# A minibinder against Peptoniphilaceae shikimate kinase

Target sequence: MKNIVIIGMPGVGKTSVADAIGAITGQTVIDIDREIEKQHGPIPDIFREKGEPHFRAIEKQTVAQAAKTENTVIATGGGSVLDEDNIRALRASGTLYWIRRPLEELAQNGRPLSAGGMNALKTLWDERKELYAEAADSEIKNETIKGTAEEIIKKHGQR

Starting binder: QSEFEDYLPYWRREFRRRRRGRQSEEEIEEEIEEFEEFFRNIANGDRESQRLALEVMAVALNQ

In silico complex, binder last:
Amino acid sequence: MKNIVIIGMPGVGKTSVADAIGAITGQTVIDIDREIEKQHGPIPDIFREKGEPHFRAIEKQTVAQAAKTENTVIATGGGSVLDEDNIRALRASGTLYWIRRPLEELAQNGRPLSAGGMNALKTLWDERKELYAEAADSEIKNETIKGTAEEIIKKHGQR
Amino acid sequence: QSEFEDYLPYWRREFRRRRRGRQSEEEIEEEIEEFEEFFRNIANGDRESQRLALEVMAVALNQ
């Protein structure tokens, strides 16, 4: 059975949805960031010590390994779509599901404390939204973890 | 977690370095305070939220 691949912005709930699918179906779950940290240490340390390009190389390698599995639920890091090789590898063995949340929920509500912070978040979204749209086989609003997991399972079973 | 908090001093130094000469020192420090509070609010969540904060911080350096 093809892999279930979850893409979307960091913070939208990809890991939680992947874990929920695994709990319902019994499928293995691979979280790319979790795998990176097992092998290479905390991601913030990688960024600080080696830089983002080095992190992206590690991420690409980890994605390639995960894409070799079958019947697996793969939760990707939000920046995986920046490299077409990642999408090609994931699509060769899986179906890609884009989950979303409103940007203000990612910023953890309250009064806006920083216009600059919100602008940076919006810039990140603007850089990636079309990449997610082009990569995805389906788009799903993540209103509840359980509801989103059930919708993905249903759509994936129709394939 | 603590790894994210260890990144903040590095980010702060880089932010100052890149904005020096473009903004007053007072403006730079005010923005740092606002950005760090914003980043901490994002990072209070789970692992994905810490990853979001890290990536937003990188965008902020380039603005």
């Amino acid at each position: 059975m093809k892999n279930i691949v979850i893409i979307g912005m960091p913070g939208v709930g990809k890991t939680s949805v992947a874990d929920a699918i695994g709990a319902i179906t019994g499928q293995t779950v691979i979280d790319i960031d979790r795998e990176i940290e097992k092998q290479h240490g905390p991601i913030p340390d990688i960024f600080r010590e080696k830089g983002e390009p080095h992190f992206r190389a590690i991420e690409k390698q980890t994605v390639a390994q995960a894409a070799k599995t079958e019947n697996t639920v793969i939760a990707t890091g939000g920046g995986s779509v920046l490299d077409e090789d990642n999408i090609r590898a994931l699509r060769a063995s899986g179906t890609l599901y884009w989950i979303r949340r409103p940007l203000e929920e990612l910023a953890q509500n309250g009064r806006p404390l920083s216009a600059g912070g919100m602008n940076a978040l919006k810039t990140l979204w603007d850089e990636r939204k079309e990449l997610y749209a082009e990569a995805a086989d389906s788009e799903i609003k993540n209103e509840t973890i359980k509801g989103t997991a059930e919708e993905i399972i249903k759509k994936h079973g129709q394939r | 977690q603590s790894e994210f908090e260890d990144y903040l001093p590095y980010w702060r130094r880089e932010f100052r370095r890149r904005r020096r000469g473009r903004q007053s020192e007072e403006e730079i420090e005010e923005e740092i305070e606002e950005f760090e509070e914003f980043f901490r609010n994002i990072a209070n969540g789970d692992r994905e939220s810490q990853r979001l904060a890290l990536e937003v911080m990188a965008v902020a350096l380039n603005q």

The site spans the target's phosphate-binding loop around G11 to T15, a helical patch from P42 to R48, and the stretch from L106 to R128. Binder helix 1 meets the patch, helix 2 lies against target G116 to M118, and helix 3 reaches all three regions. All structures and outcomes here are predictions of the interface, and none has been tested by experiment.

Each step mutates the running best, initially the starting binder, and is compared with it.

## The middle of helix 3

Step 1 makes L52F and E55D, and the predicted effect is strongly negative. Binder L52 rests against target P10 and L106, and the larger phenylalanine also reaches G11 and L121. Aspartate keeps the salt bridges from position 55 to target R56 and R128 but trades L124 for P10. Binder E48 also loses part of its hold on the phosphate-binding loop, so the new shapes may disturb how the helix sits.

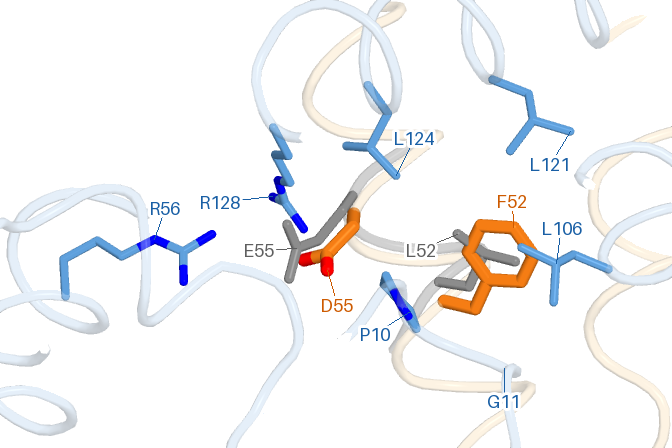
L52F and E55D near target P10, R56, L106 and R128, with old side chains gray, new ones orange and target residues blue. Dashes in these pictures mark polar contacts in a single prediction; some don't hold up in repeat predictions, and the text doesn't count them.

Step 2 combines E48Y, S49D and L52F, with a strongly negative predicted effect. The binder can no longer be placed reliably. Its original E48 hydrogen-bonds to the target backbone from G11 to T15, which a bulky tyrosine is unlikely to reproduce. Binder S49 has no lasting contact to lose, and F52 may share the blame.

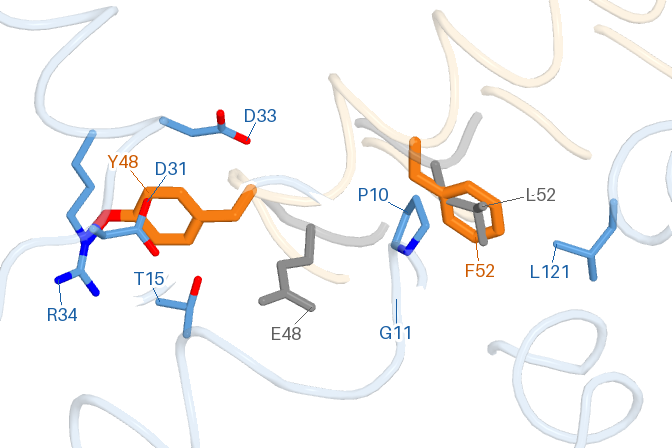
E48Y and L52F with target P10, G11, T15 and D33.

## The start of helix 1

Step 3 introduces E3P and N44R. The predicted effect is positive, and both enter the running best. Binder E3 touches target P42, while proline touches both P42 and P44. A compact nonpolar ring suits that surface, and proline is often tolerated in a helix's first turn. Binder R44 gives up a faint contact with target Q108, making proline the more visible, though unproven, explanation.

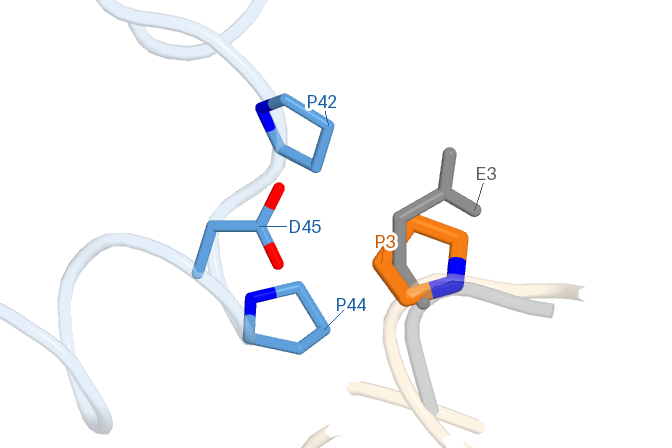
E3P beside target P42, P44 and D45.

## Around the phosphate-binding loop

For step 4, E48T with L52Q, the predicted effect is strongly negative. Threonine only grazes target G11 and T15, losing glutamate's backbone hydrogen bonds and its salt bridge to K14. Glutamine at 52 stays by target P10 but leaves L106, putting a polar group at a nonpolar contact.

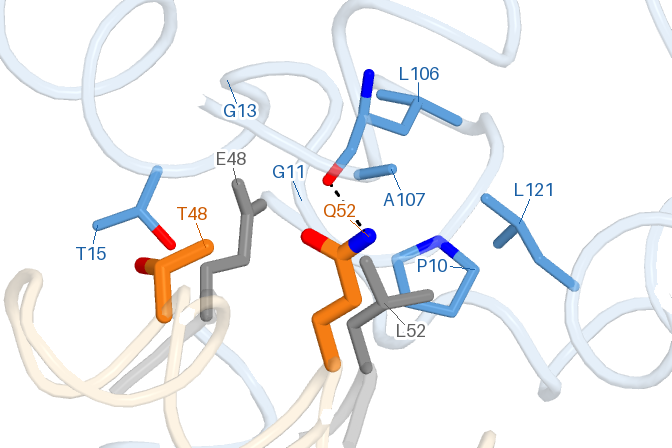
E48T and L52Q with target P10, G11, T15 and L106.

Step 5 pairs E48Q with L52M, and the predicted effect is negative. Glutamine keeps hydrogen bonds to the target backbone at G13 and K14, but loses the others and the salt bridge. Methionine preserves leucine's contacts and adds target A107 and L121. These closer substitutes cost less than those of step 4, yet the result suggests that the charge at 48 matters.

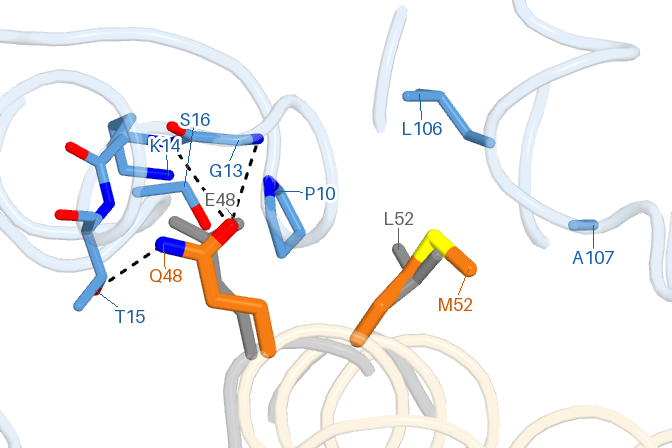
E48Q and L52M near target P10, G13, K14 and L106.

F35V and E48R, in step 6, have a strongly negative predicted effect. Arginine touches only target G11 and makes none of glutamate's hydrogen bonds. A loop lined with backbone NH groups and a lysine is built to hold an anion, so a positive side chain is a poor chemical match. On helix 2, valine keeps target G116 but loses G117.

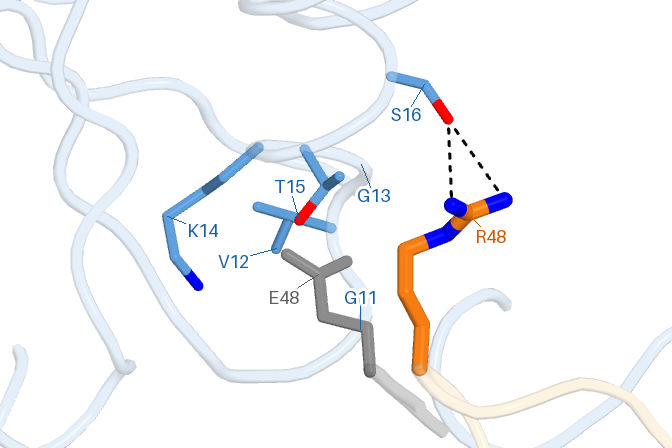
E48R at the target loop from G11 to S16.

## Helix 2 and the first turns of helix 3

Step 7 makes E37L, Q50N and R51L. The predicted effect is neutral, and the running best stands. Binder R51 forms salt bridges with target D33 and E59 and touches F55, but also lies near the like-charged R56. Leucine instead rests against D33 and I43. Binder position 37 loses its salt bridge to target R111, and 50 has no stable partner either way. These salt bridges appear dispensable, or their loss is offset.

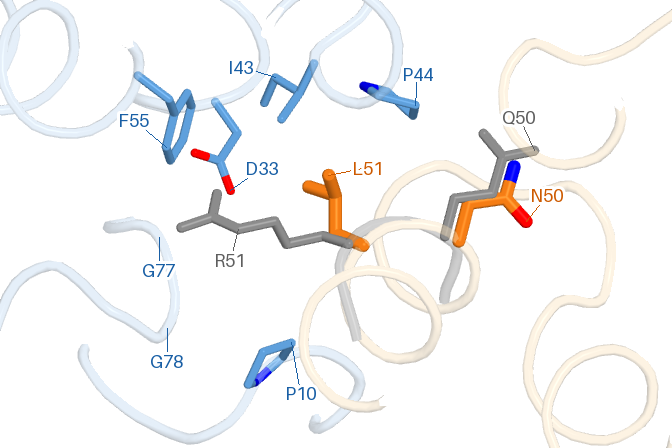
R51L and Q50N with target D33, I43 and F55.

The predicted effect of step 8, which makes F4D, E37D and F38Y, is negative. Binder F38 lies across target A107, S114, G117 and M118, whereas tyrosine contacts just L113. Aspartate at 37 loses the bridge to target R111, and position 4 loses a slight contact with P44. Since step 7 tolerates losing that bridge, suspicion falls more on the tyrosine, whose hydroxyl may not fit where the plain ring does.

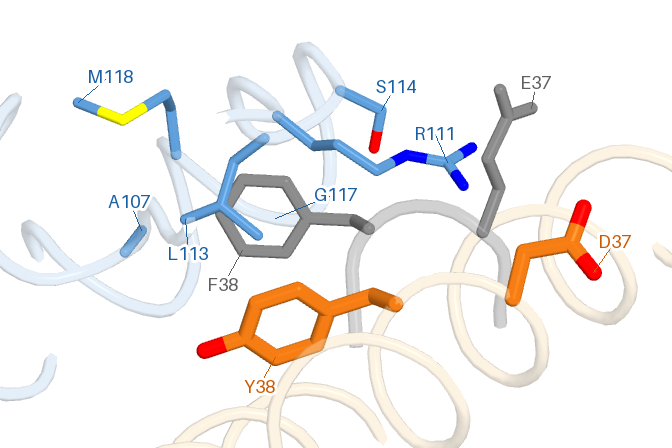
F38Y and E37D near target A107, R111, L113 and M118.

Step 9 brings E34Q and E48L, for a strongly negative predicted effect. Glutamine at 34 keeps its contact with target S114 and gains a backbone hydrogen bond there. Leucine at 48 touches only target T15, and its side chain cannot accept hydrogen bonds. With so little disturbed at 34, the loss of the carboxylate at 48 is the likely cause.

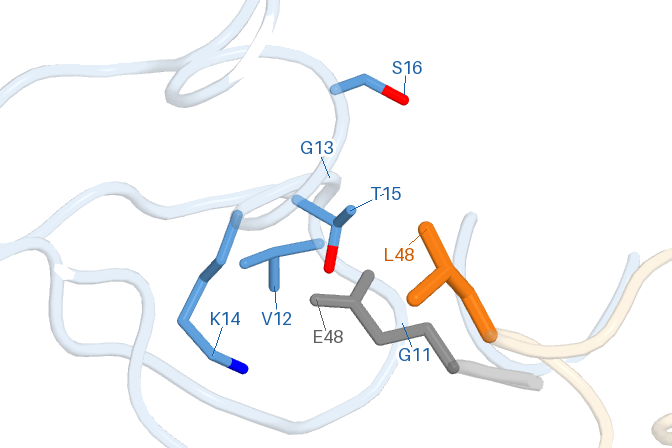
E48L beside target G11, G13, K14 and T15.

With F38R, R51I and L52N in step 10, the predicted effect is strongly negative. The binder shifts on the target. Arginine at 38 leaves phenylalanine's patch for target A120, and asparagine at 52 loses L106 while hydrogen-bonding to R128. Isoleucine at 51 meets target D33 and I43, as leucine does in step 7, so the polar replacements at 38 and 52 are the stronger suspects.

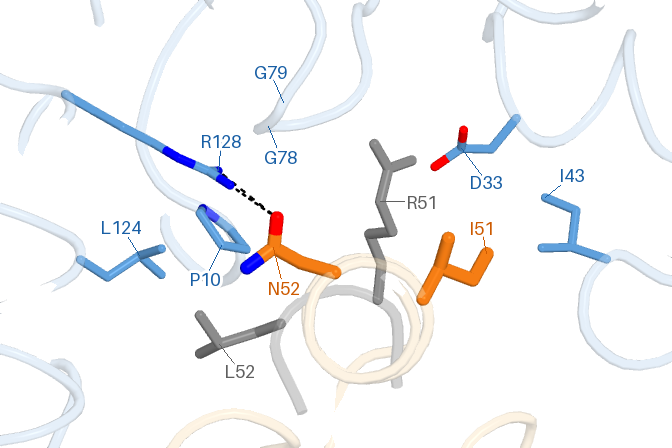
R51I and L52N with target P10, D33, I43 and R128.

## The face toward target P42 to R48

Step 11 makes Y10F, Q50E and R51M. Their predicted effect is positive, and all three carry forward. Methionine replaces arginine's mix of attraction and repulsion with a nonpolar contact to target I43. Phenylalanine lies against target R48 as tyrosine does, and E50 finds no regular partner. Binder F38 also gains target L113 and L121. A flexible, uncharged side chain may suit 51, though its share of the gain is unknown.

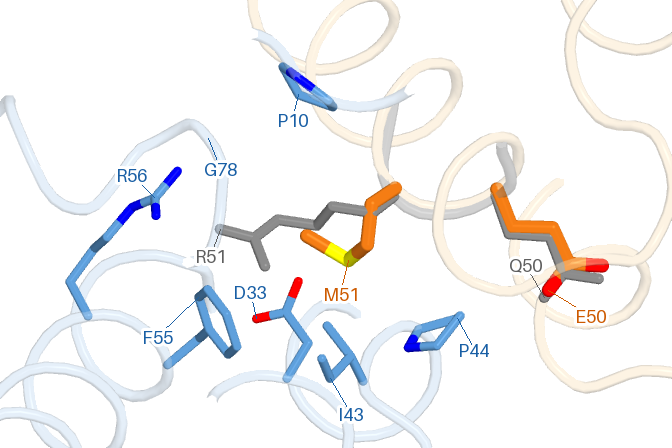
R51M and Q50E near target D33, I43, F55 and R56.

In step 12, D6R and N41G have a positive predicted effect and join the running best. Binder D6 only brushes target R48, while arginine forms a salt bridge with D45, despite R48's like charge nearby. That pairing is a plausible source of the gain. Glycine at 41 keeps a faint contact with target Q108 and drops one with R111.

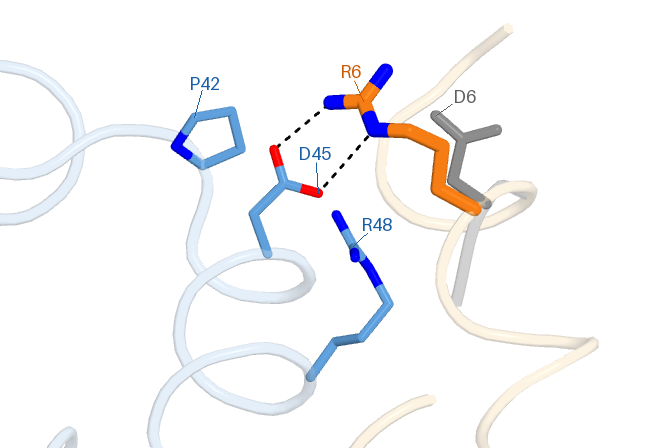
D6R with target P42, D45 and R48.

Step 13 combines E48L and L54K, and the predicted effect is strongly negative. No dependable binding arrangement emerges. Leucine again removes the carboxylate from the phosphate-binding loop, while lysine puts a charge where binder L54 meets the nonpolar target residues I43, P44 and F47. Step 9 also carries E48L yet still finds a position on the target, so lysine may add damage of its own.

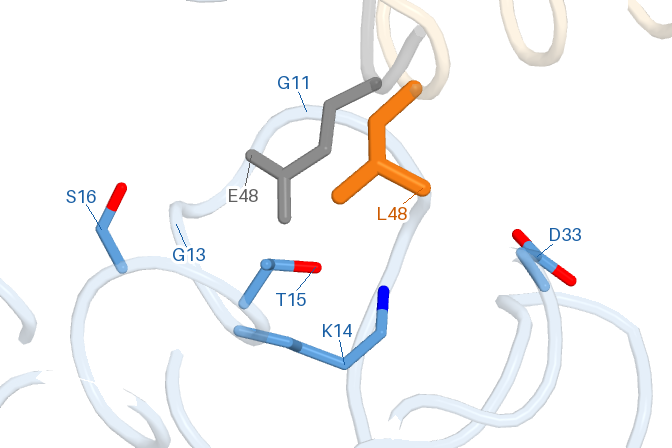
E48L near target G13, K14, T15 and D33.

## The end of helix 3 and the adjoining helix 2

A58P and V59T make up step 14, whose predicted effect is strongly negative. Proline, like alanine, only skims target E52, but inside a helix it removes a backbone hydrogen bond and can introduce a bend. Threonine keeps valine's contacts with target A120 and T123 but loses L124. Distant contacts made by binder P3 and F38 also go, consistent with a change in how the binder is seated.

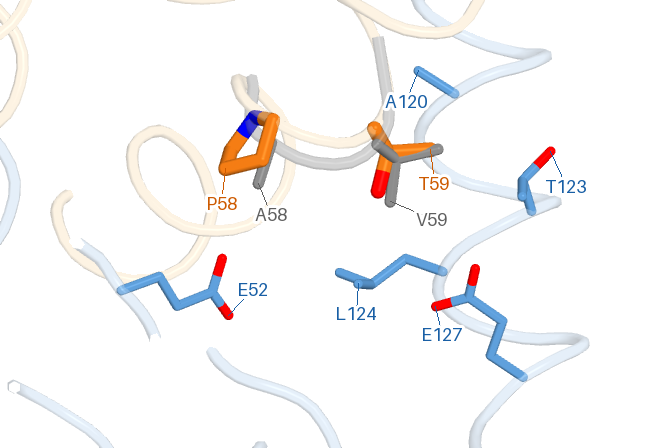
V59T and A58P with target E52, A120, T123 and L124.

Step 15 makes F35M and N62R, with a positive predicted effect, and the running best takes both. Binder N62 has no persistent contact, whereas the longer, positively charged arginine forms a salt bridge with target E127. Methionine at 35 keeps target G116 and loses G117. The new bridge is the clearer explanation, although neither mutation is tested alone.

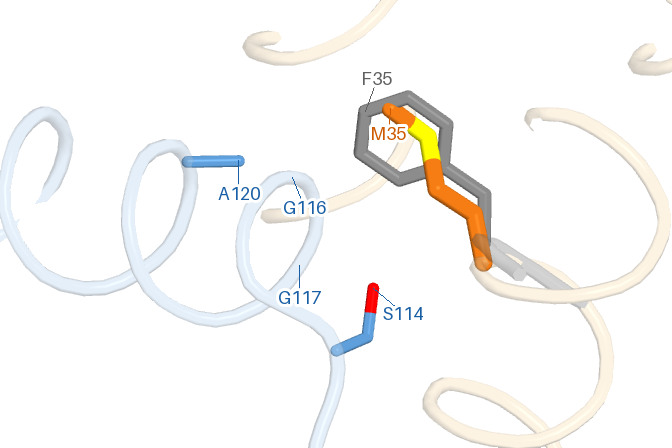
F35M beside target S114, G116 and G117.

## Contacts near target I43 and L106

The predicted effect is neutral for step 16, F10S with L54M, and neither is kept. Serine makes only a slight contact with target R48, where phenylalanine lies against it. Methionine at 54 retains target P44 and F47 but loses I43, while binder M51 gains F55. The ring at 10 appears replaceable, at least in this combination.

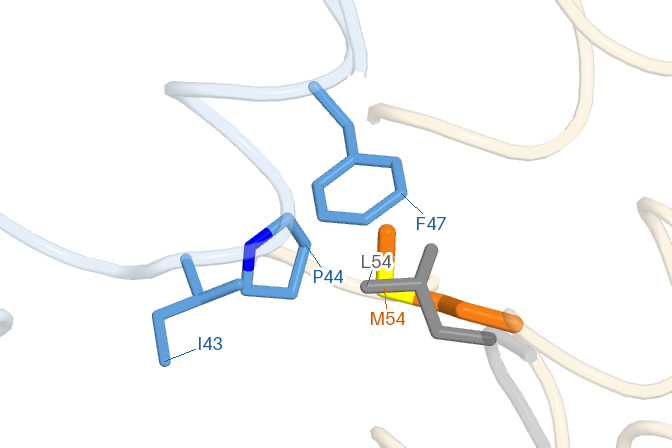
L54M with target I43, P44 and F47.

Step 17 tries I42Y and M51I, and the predicted effect is negative. Binder I42 is just within reach of target L106, while tyrosine hydrogen-bonds to its backbone and touches N109. Position 51 meets target I43 either way. These local contacts do not explain the decline, but binder M35 loses target G116 and binder F38 loses M118, hinting that helix 2 is displaced.

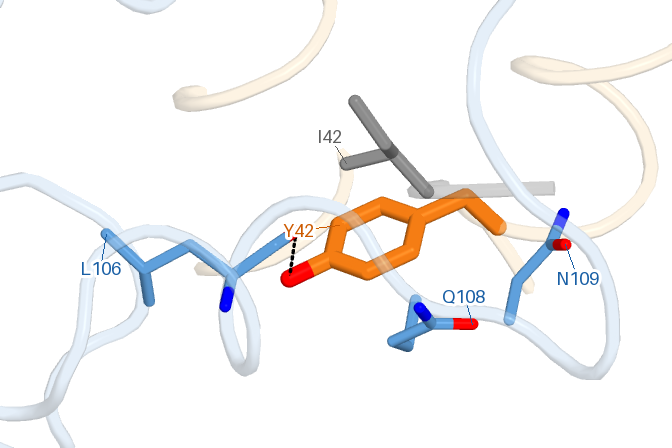
I42Y near target L106, Q108 and N109.

Step 18 pairs R6L with L54I, and its predicted effect is negative. Leucine at 6 gives up the salt bridge to target D45. Isoleucine at 54 keeps target P44 and F47 but loses I43, and binder P3 and Y7 lose P42 and F47 respectively. Step 16 tolerates losing I43 from position 54, so the missing bridge or isoleucine's branched shape is the likelier cause.

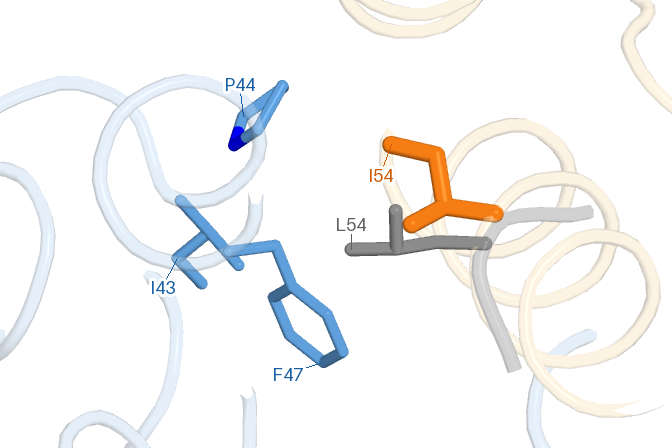
L54I beside target I43, P44 and F47.

## What the target wants from a binder

The best design is the one from step 15: QSPFERYLPFWRREFRRRRRGRQSEEEIEEEIEEMEEFFRGIARGDRESEMLALEVMAVALRQ

It carries E3P, D6R, Y10F, F35M, N41G, N44R, Q50E, R51M and N62R. Its modelled interface is confident, and the combined predicted effect relative to the start is strongly positive.

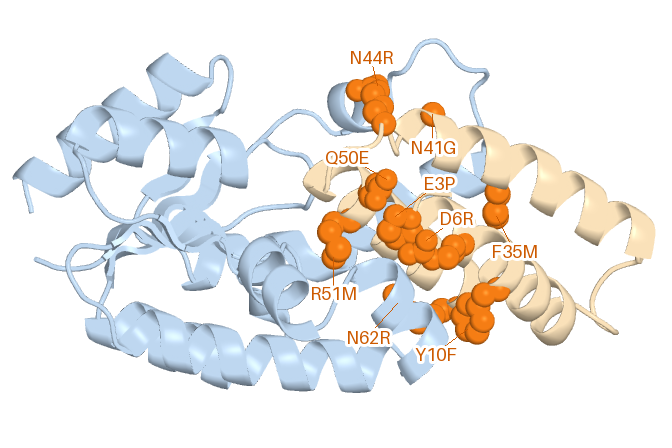
The whole final complex, with the target pale blue, the binder pale orange and side chains that differ from the start as orange spheres.

Above all, the predictions favor glutamate at binder position 48, hydrogen-bonded into the phosphate-binding loop. Every step replacing it is negative, though each changes something else too. Around it they favor a nonpolar core: F38 against target A107 and M118, M51 against I43, L52 against P10 and L106, leucine or methionine at 54 against P44 and F47, and V59 against A120 and L124. Binder E55, paired with target R56 and R128, and V56, against A120 and L121, stay in every improved design.

At the edges, the favored designs put proline at 3 beside target P42 and P44, and arginines at 6 and 62 opposite target D45 and E127. Binder positions 10 and 50 appear more forgiving. The predictions argue against removing the charge at 48, adding polar groups at 38, 52, 54 or 59, placing an aromatic ring at 52, and putting proline inside helix 3.